User: The target is a polymerase nucleotidyl transferase domain-containing protein. What site does it offer this minibinder?

Target sequence: MDKKYILDKLSQIDKNKYGIFEIGLFGSYAKDSADDDSDIDILVKLEFRKGMYQNFCELHKELEKSFNRKVDLIEKGTFDYKIKNNNVKEYKEKIKEEILGSVIYV

Starting binder: MTLKELLEKLKKAKDAVKNLSDDVEELAEEILEAFKEKSKKESKTLINRMNFFAYFLPVFVEAKSEGIKLSDEEIEIIIENLEDGLEVAEKRIN

The predicted pose of the binder on its target:
Amino acid sequence: MDKKYILDKLSQIDKNKYGIFEIGLFGSYAKDSADDDSDIDILVKLEFRKGMYQNFCELHKELEKSFNRKVDLIEKGTFDYKIKNNNVKEYKEKIKEEILGSVIYV
Amino acid sequence: MTLKELLEKLKKAKDAVKNLSDDVEELAEEILEAFKEKSKKESKTLINRMNFFAYFLPVFVEAKSEGIKLSDEEIEIIIENLEDGLEVAEKRIN
């Protein structure tokens, strides 16, 4: 399991099937710091429509089946809303910066 | 907060969206705080699915706070996805 293999598999996903606008690899595999126990970290941007949650769940299932590994799937829209709670805001901003700093889109 | 208590808050939040209730903002903040704490101790898969489910609440809250009237179709999209997420969460937690 390496970065090139993951990116090749992501490029083969049928984006229209799941309403995918963007899909990319982030985290330890994207930074070349992963080990055999690392989860595969995937960022996706999905179309806002009926069935969006179902598409997220089915995509996650396909990814875990394809890689035979745990996949951490994050939808990009979760970064876009304003948060007034300082504890949640700080947490979300840290996660957003880490993800966007490493993401490789296919 | 337990995962069962979190599920009950998610049900309340969905009902608040259906009723266009002002309670949605407070419920959404409580739910997001719970997800932050859960992400440290629970399965990432479960928490990420519940966190994405909760994304639809902030969409409603932000529109309401900015005075943006969501169309009937946009409200239906939010409600349908919340209902789908509740169905999945109930199976995973119960």

Reply: The site includes an apolar patch of target Phe48, Met52, Tyr53 and Phe56, a loop carrying Tyr81 and Lys84, and a helix bearing Val88 and Tyr91. The binder meets it with helices 2, 3 and 4. All structures and outcomes here are computed predictions, untested by experiment.

User: With the starting design as the baseline, what does F52V do?

Reply: The modelled interaction stays about the same, so the mutation is not kept. In binder helix 3, Phe52 lies against target Met52, Tyr53, Phe56 and Glu75. The smaller valine reaches only Tyr53 and Phe56, while binder Tyr55 picks up target Phe48 and Met52, which may compensate.

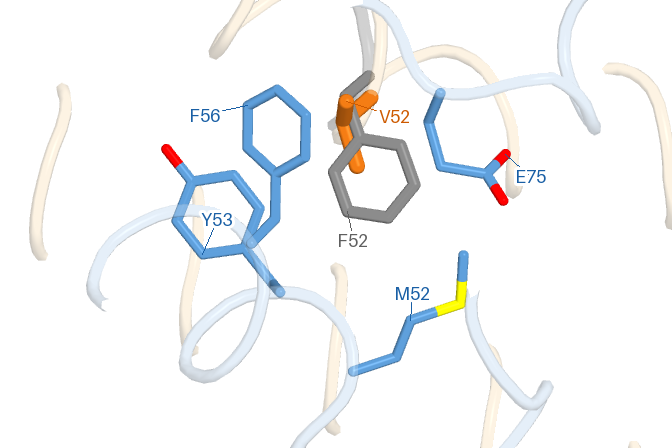
F52V with target Met52, Tyr53, Phe56 and Glu75, showing the old side chain in gray, the new one in orange and the target's residues in blue. The close-ups each come from a single predicted structure, whose polar contacts are dashed; the text follows the consensus of the predictions, so the two can differ.

User: What about A89L, in helix 4?

Reply: The modelled interaction gets stronger, and this mutant becomes the baseline. Neither alanine nor leucine has a lasting target contact here. Elsewhere, binder Arg49 meets target Cys57 and binder Glu62 hydrogen-bonds to the backbone of target Lys82, while binder Leu32 leaves target Tyr81. The benefit is presumably indirect, perhaps through the binder's own packing.

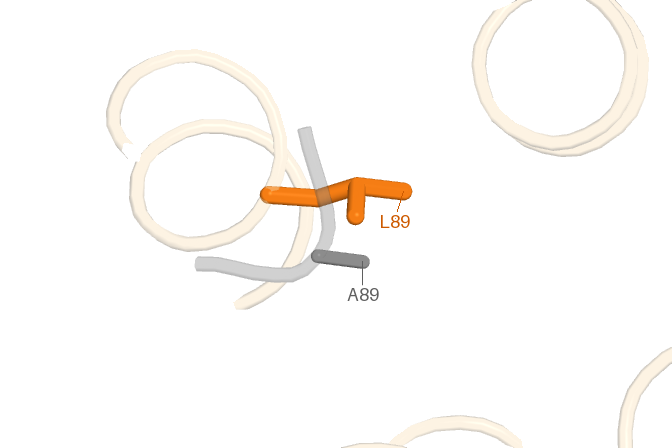
A89L, with no target residue near enough to be drawn.

User: How does Y55F fare?

Reply: It makes little difference to the modelled interaction, and the baseline stands. Tyr55, in binder helix 3, rests against target Gly77, Thr78 and Tyr81. Phenylalanine keeps Gly77 and Thr78 but loses Tyr81, suggesting that the hydroxyl adds little.

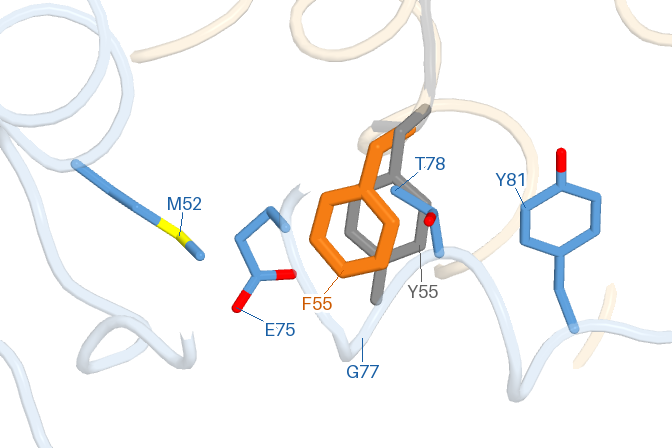
Y55F beside target Met52, Glu75, Gly77, Thr78 and Tyr81.

User: And I77Q?

Reply: The modelled interaction gets much weaker, so isoleucine stays. From binder helix 4, Ile77 nestles against target Phe48 and Arg49. The mutant cannot be placed reliably on the target, so its contacts are unknown, but a polar amide is probably a poor partner for the Phe48 ring.

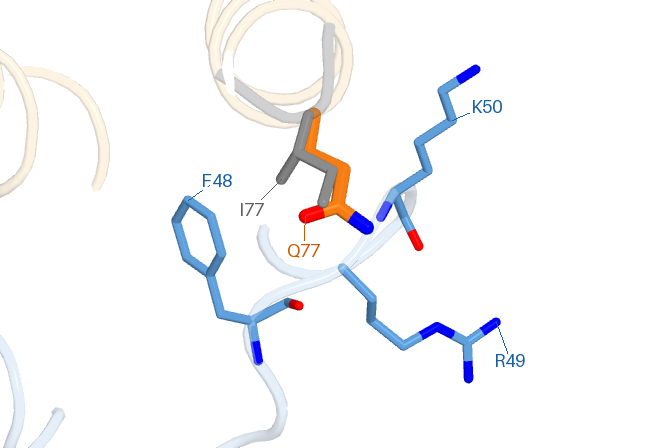
I77Q overlaid on the baseline's pose, with target Phe48, Arg49 and Lys50.

User: What happens with N48M in helix 3?

Reply: Predicted strength holds level, and the mutation is set aside. Binder Asn48 hydrogen-bonds to target His60 and the backbone of Leu73. Methionine gives up those bonds and lies along target Phe56, His60, Asp72 and Leu73, apparently a fair trade of polar bonding for broader packing.

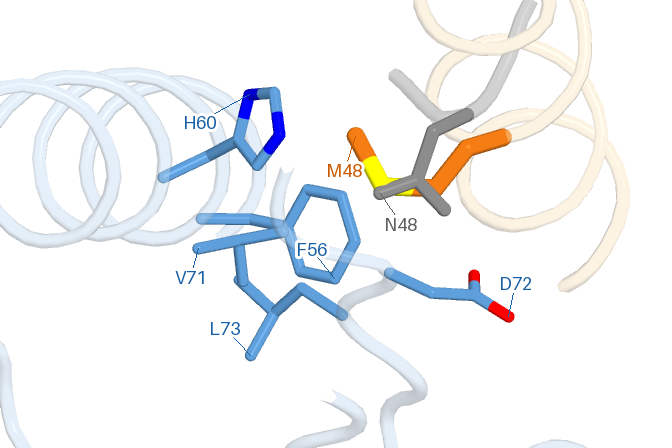
N48M among target Phe56, His60, Val71, Asp72 and Leu73.

User: What does F56L do?

Reply: It weakens the modelled interaction and is dropped. The binder's Phe56, in helix 3, sits against target Phe48 and Met52, whereas leucine only grazes Phe48. Binder Phe53 also loses target Tyr53, and binder Tyr55 loses target Tyr81, although some contacts form farther away. Leucine is still apolar, so the ring's size and shape seem to matter.

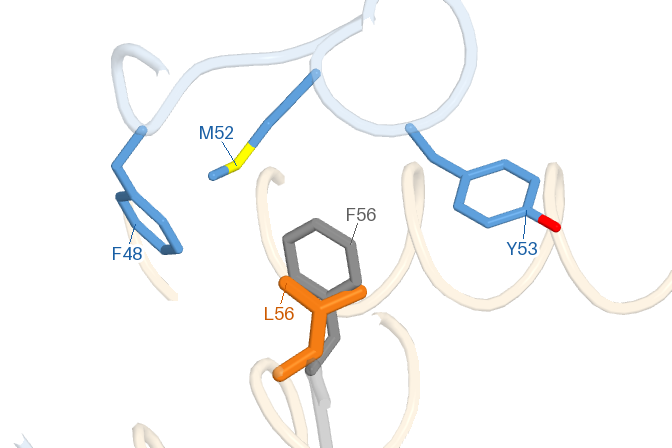
F56L with target Phe48, Met52 and Tyr53.

User: How about K44E/F56E, both in helix 3?

Reply: The modelled interaction is far weaker, and neither mutation is kept. In the baseline, binder Lys44 forms a salt bridge with target Asp39, and binder Phe56 covers target Phe48 and Met52. No dependable arrangement emerges for the mutant. Glu44 could repel Asp39, and Glu56 would bring charge to an apolar patch, but their effects cannot be separated.

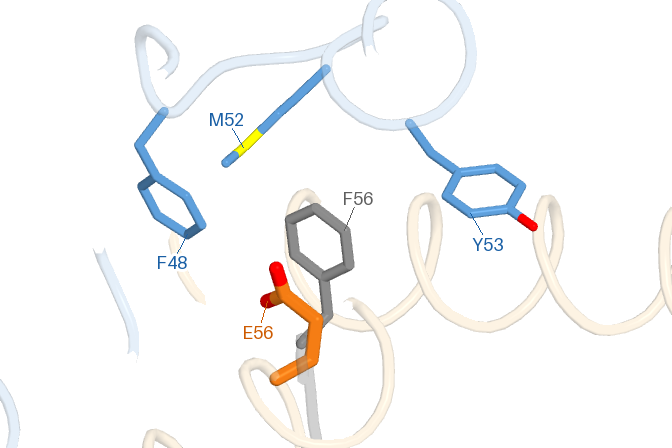
F56E, from K44E/F56E, with target Phe48, Met52 and Tyr53.

User: What comes of I77D?

Reply: A large drop in predicted strength, leaving the baseline in place. Aspartate replaces the branched hydrocarbon that meets target Phe48 and Arg49, and the binder's position becomes uncertain. As with glutamine, the likely problem is lost apolar contact, which a negative charge near target Arg49 and Lys50 does not appear to repay.

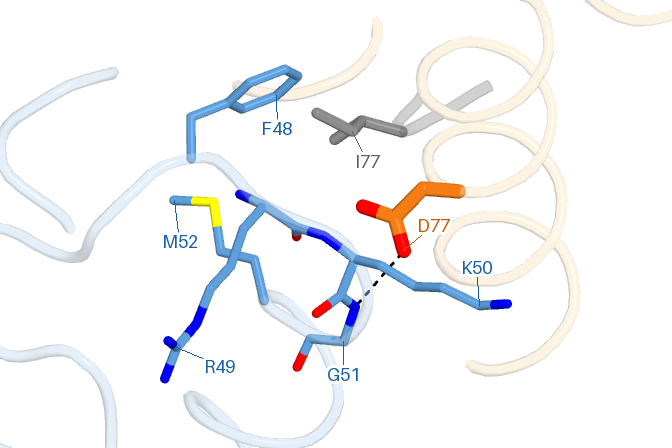
I77D with target Phe48, Arg49, Lys50, Gly51 and Met52.

User: And F35I/F52V?

Reply: The modelled interaction gets much stronger, and both mutations join A89L in the baseline. Binder position 35, in helix 2, has no persistent target contact with either side chain. Val52 again keeps target Tyr53 and Phe56 while giving up Met52 and Glu75. Helix 2 engages further, with binder Glu29 hydrogen-bonding to the backbones of target Lys84 and Asn85, and binder Glu33 meeting target Val88.

Ile35 may let that helix settle differently. However, F35I never appears alone, and the neutral result for F52V comes from a design without A89L, so the gain belongs to the pair.

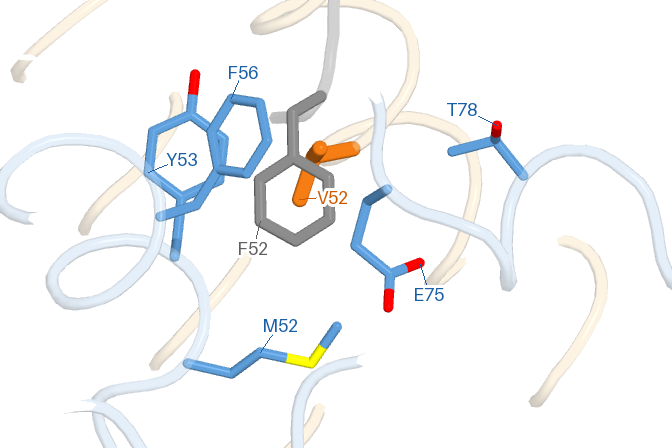
F52V, from F35I/F52V, with target Met52, Tyr53, Phe56, Glu75 and Thr78.

User: What is the effect of N81W in helix 4?

Reply: It makes the modelled interaction much weaker, so asparagine remains. Binder Asn81 hydrogen-bonds to the backbones of target Arg49, Met52 and Tyr53. Tryptophan still touches Met52 and Tyr53 but makes none of those bonds, and binder Lys44 loses a salt bridge to target Asp72. A small amide that both donates and accepts hydrogen bonds probably fits this backbone as a bulky ring cannot.

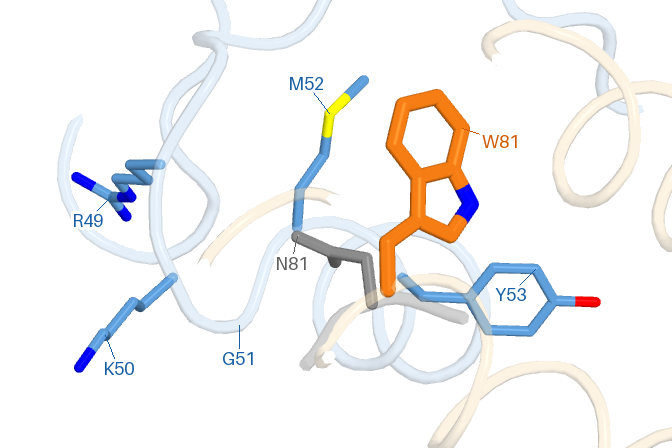
N81W beside the target stretch from Arg49 to Tyr53.

User: How does P58M turn out?

Reply: The modelled interaction strengthens, and the mutation is carried into the baseline. Both proline and methionine contact target Tyr81 from binder helix 3. Hydrogen bonds from binder Glu33 to target Asn85 and binder Asn51 to target Lys92 disappear, so the contacts do not explain the gain. Methionine may suit the helix better, since proline lacks a backbone amide hydrogen, or may mould better to the ring.

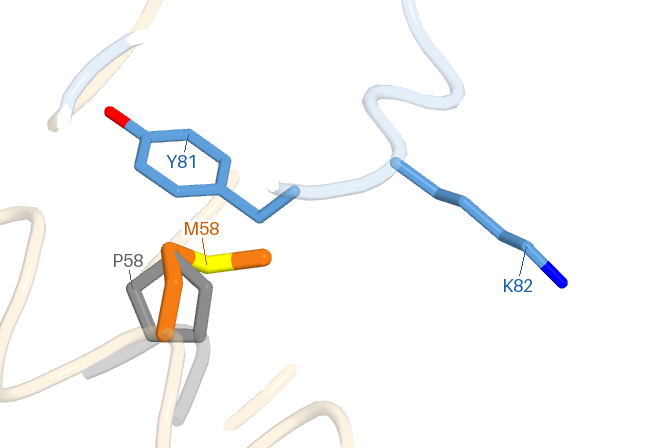
P58M with target Tyr81 and Lys82.

User: What about A54V/E80S?

Reply: The modelled interaction is essentially unchanged, and neither is adopted. Binder position 54, in helix 3, only brushes target Tyr81 as alanine or valine. In helix 4, serine touches target Lys50 as Glu80 does, hinting that the negative charge is dispensable, though the two mutations could offset each other.

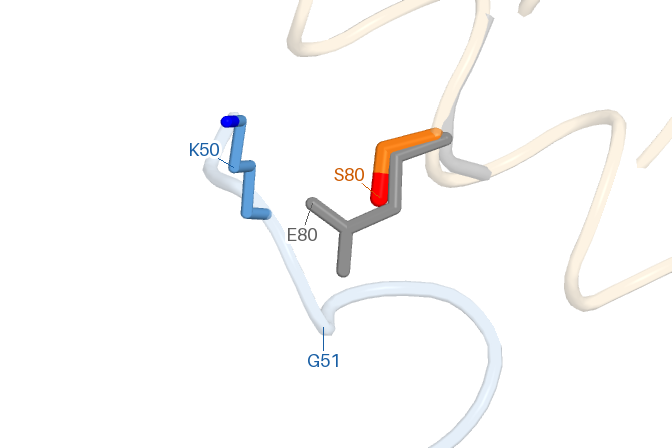
E80S, from A54V/E80S, with target Lys50 and Gly51.

User: And K36F, in helix 2?

Reply: Predicted strength is much the same, so lysine stays. Binder Lys36 stretches along target Asn87, Val88 and Tyr91, and phenylalanine retains Val88 and Tyr91. Nearby, binder Ser39 loses its hydrogen bond to target Tyr91, while binder Glu33 gains one to target Asn85. Lysine's hydrocarbon stem may already supply enough apolar surface.

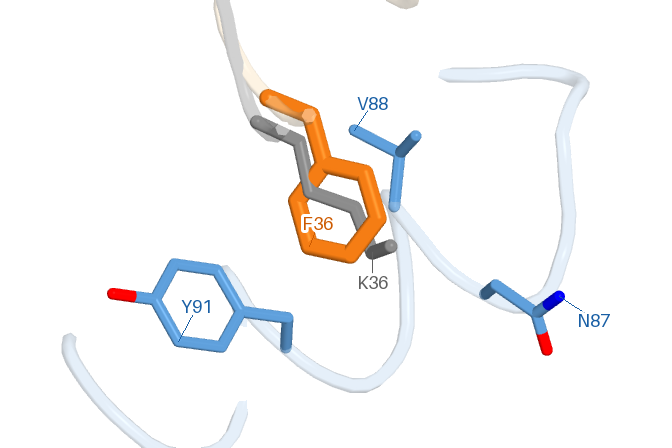
K36F with target Asn87, Val88 and Tyr91.

User: What does A54D do?

Reply: The modelled interaction hardly moves, and the baseline is retained. Aspartate, like alanine, makes only glancing contact with target Tyr81. This position probably sits too much on the fringe for its charge to matter.

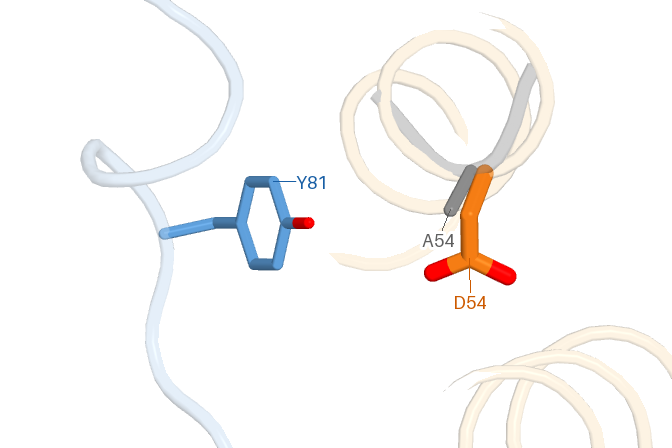
A54D beside target Tyr81.

User: How does Y55Q/E74Y compare?

Reply: It is about even with the baseline in predicted strength and is not taken forward. Binder Tyr55 now spans target Phe48, Met52, Gly77, Thr78 and Tyr81. Glutamine loses Phe48 and Met52, keeps Gly77 and Tyr81, and hydrogen-bonds to target Glu75 and the Thr78 backbone. In binder helix 4, Tyr74 meets target Phe48 as Glu74 does. Either the new bonds or the new ring might make up for the lost packing.

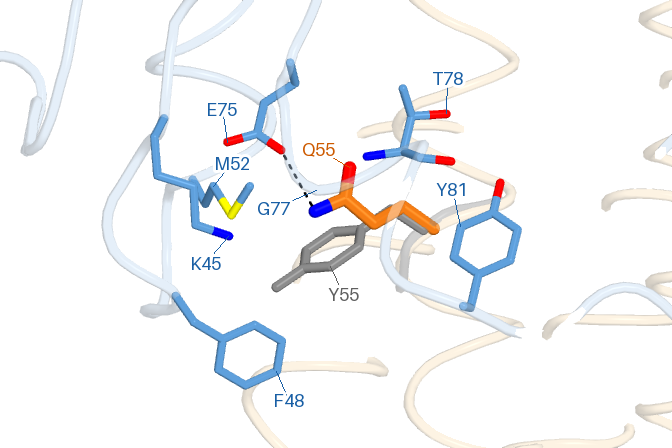
Y55Q, from Y55Q/E74Y, with target residues including Phe48, Met52, Glu75, Thr78 and Tyr81.

User: What happens with E62R in helix 3?

Reply: Reversing the charge leaves the modelled interaction about where it is, and glutamate stays. Binder Glu62 touches target Tyr81 and hydrogen-bonds to the Lys82 backbone, while arginine keeps only the Tyr81 contact. Gains elsewhere, including a hydrogen bond from binder Asn51 to target Lys92, may balance the loss.

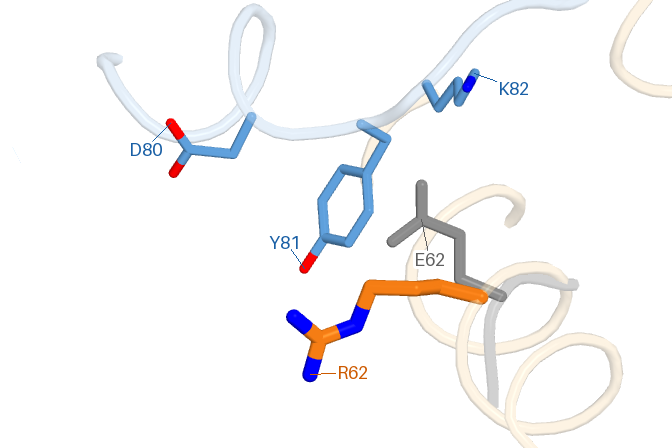
E62R with target Asp80, Tyr81 and Lys82.

User: Which design is best overall?

Reply: The one carrying F35I/F52V/P58M/A89L. Its interface is confidently predicted, and its modelled interaction is much stronger than the starting design's.

Final sequence: MTLKELLEKLKKAKDAVKNLSDDVEELAEEILEAIKEKSKKESKTLINRMNVFAYFLMVFVEAKSEGIKLSDEEIEIIIENLEDGLEVLEKRIN

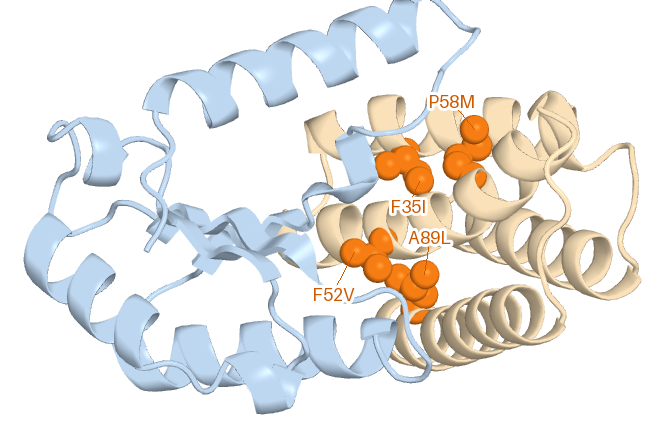
The whole final complex, with the target pale blue, the binder pale orange and the side chains that differ from the start as orange spheres.

User: What does this target want from a binder?

Reply: The predictions favor a close fit to the target stretch from Phe48 to Tyr53. On the binder, that means an aromatic ring at 56 against target Phe48 and Met52, an apolar side chain such as isoleucine at 77, and asparagine at 81 to hydrogen-bond with the target backbone. They also favor methionine over proline at binder position 58, facing target Tyr81, along with leucine at 89 and isoleucine at 35 paired with valine at 52. Positions away from the interface therefore deserve attention too.

Binder positions 36, 48, 54, 55 and 62 look tolerant of the replacements tried. The changes to avoid, by these predictions, are shrinking the ring at 56 to leucine, putting glutamate at both 44 and 56, making 77 polar or acidic, and trading the amide at 81 for a bulky ring.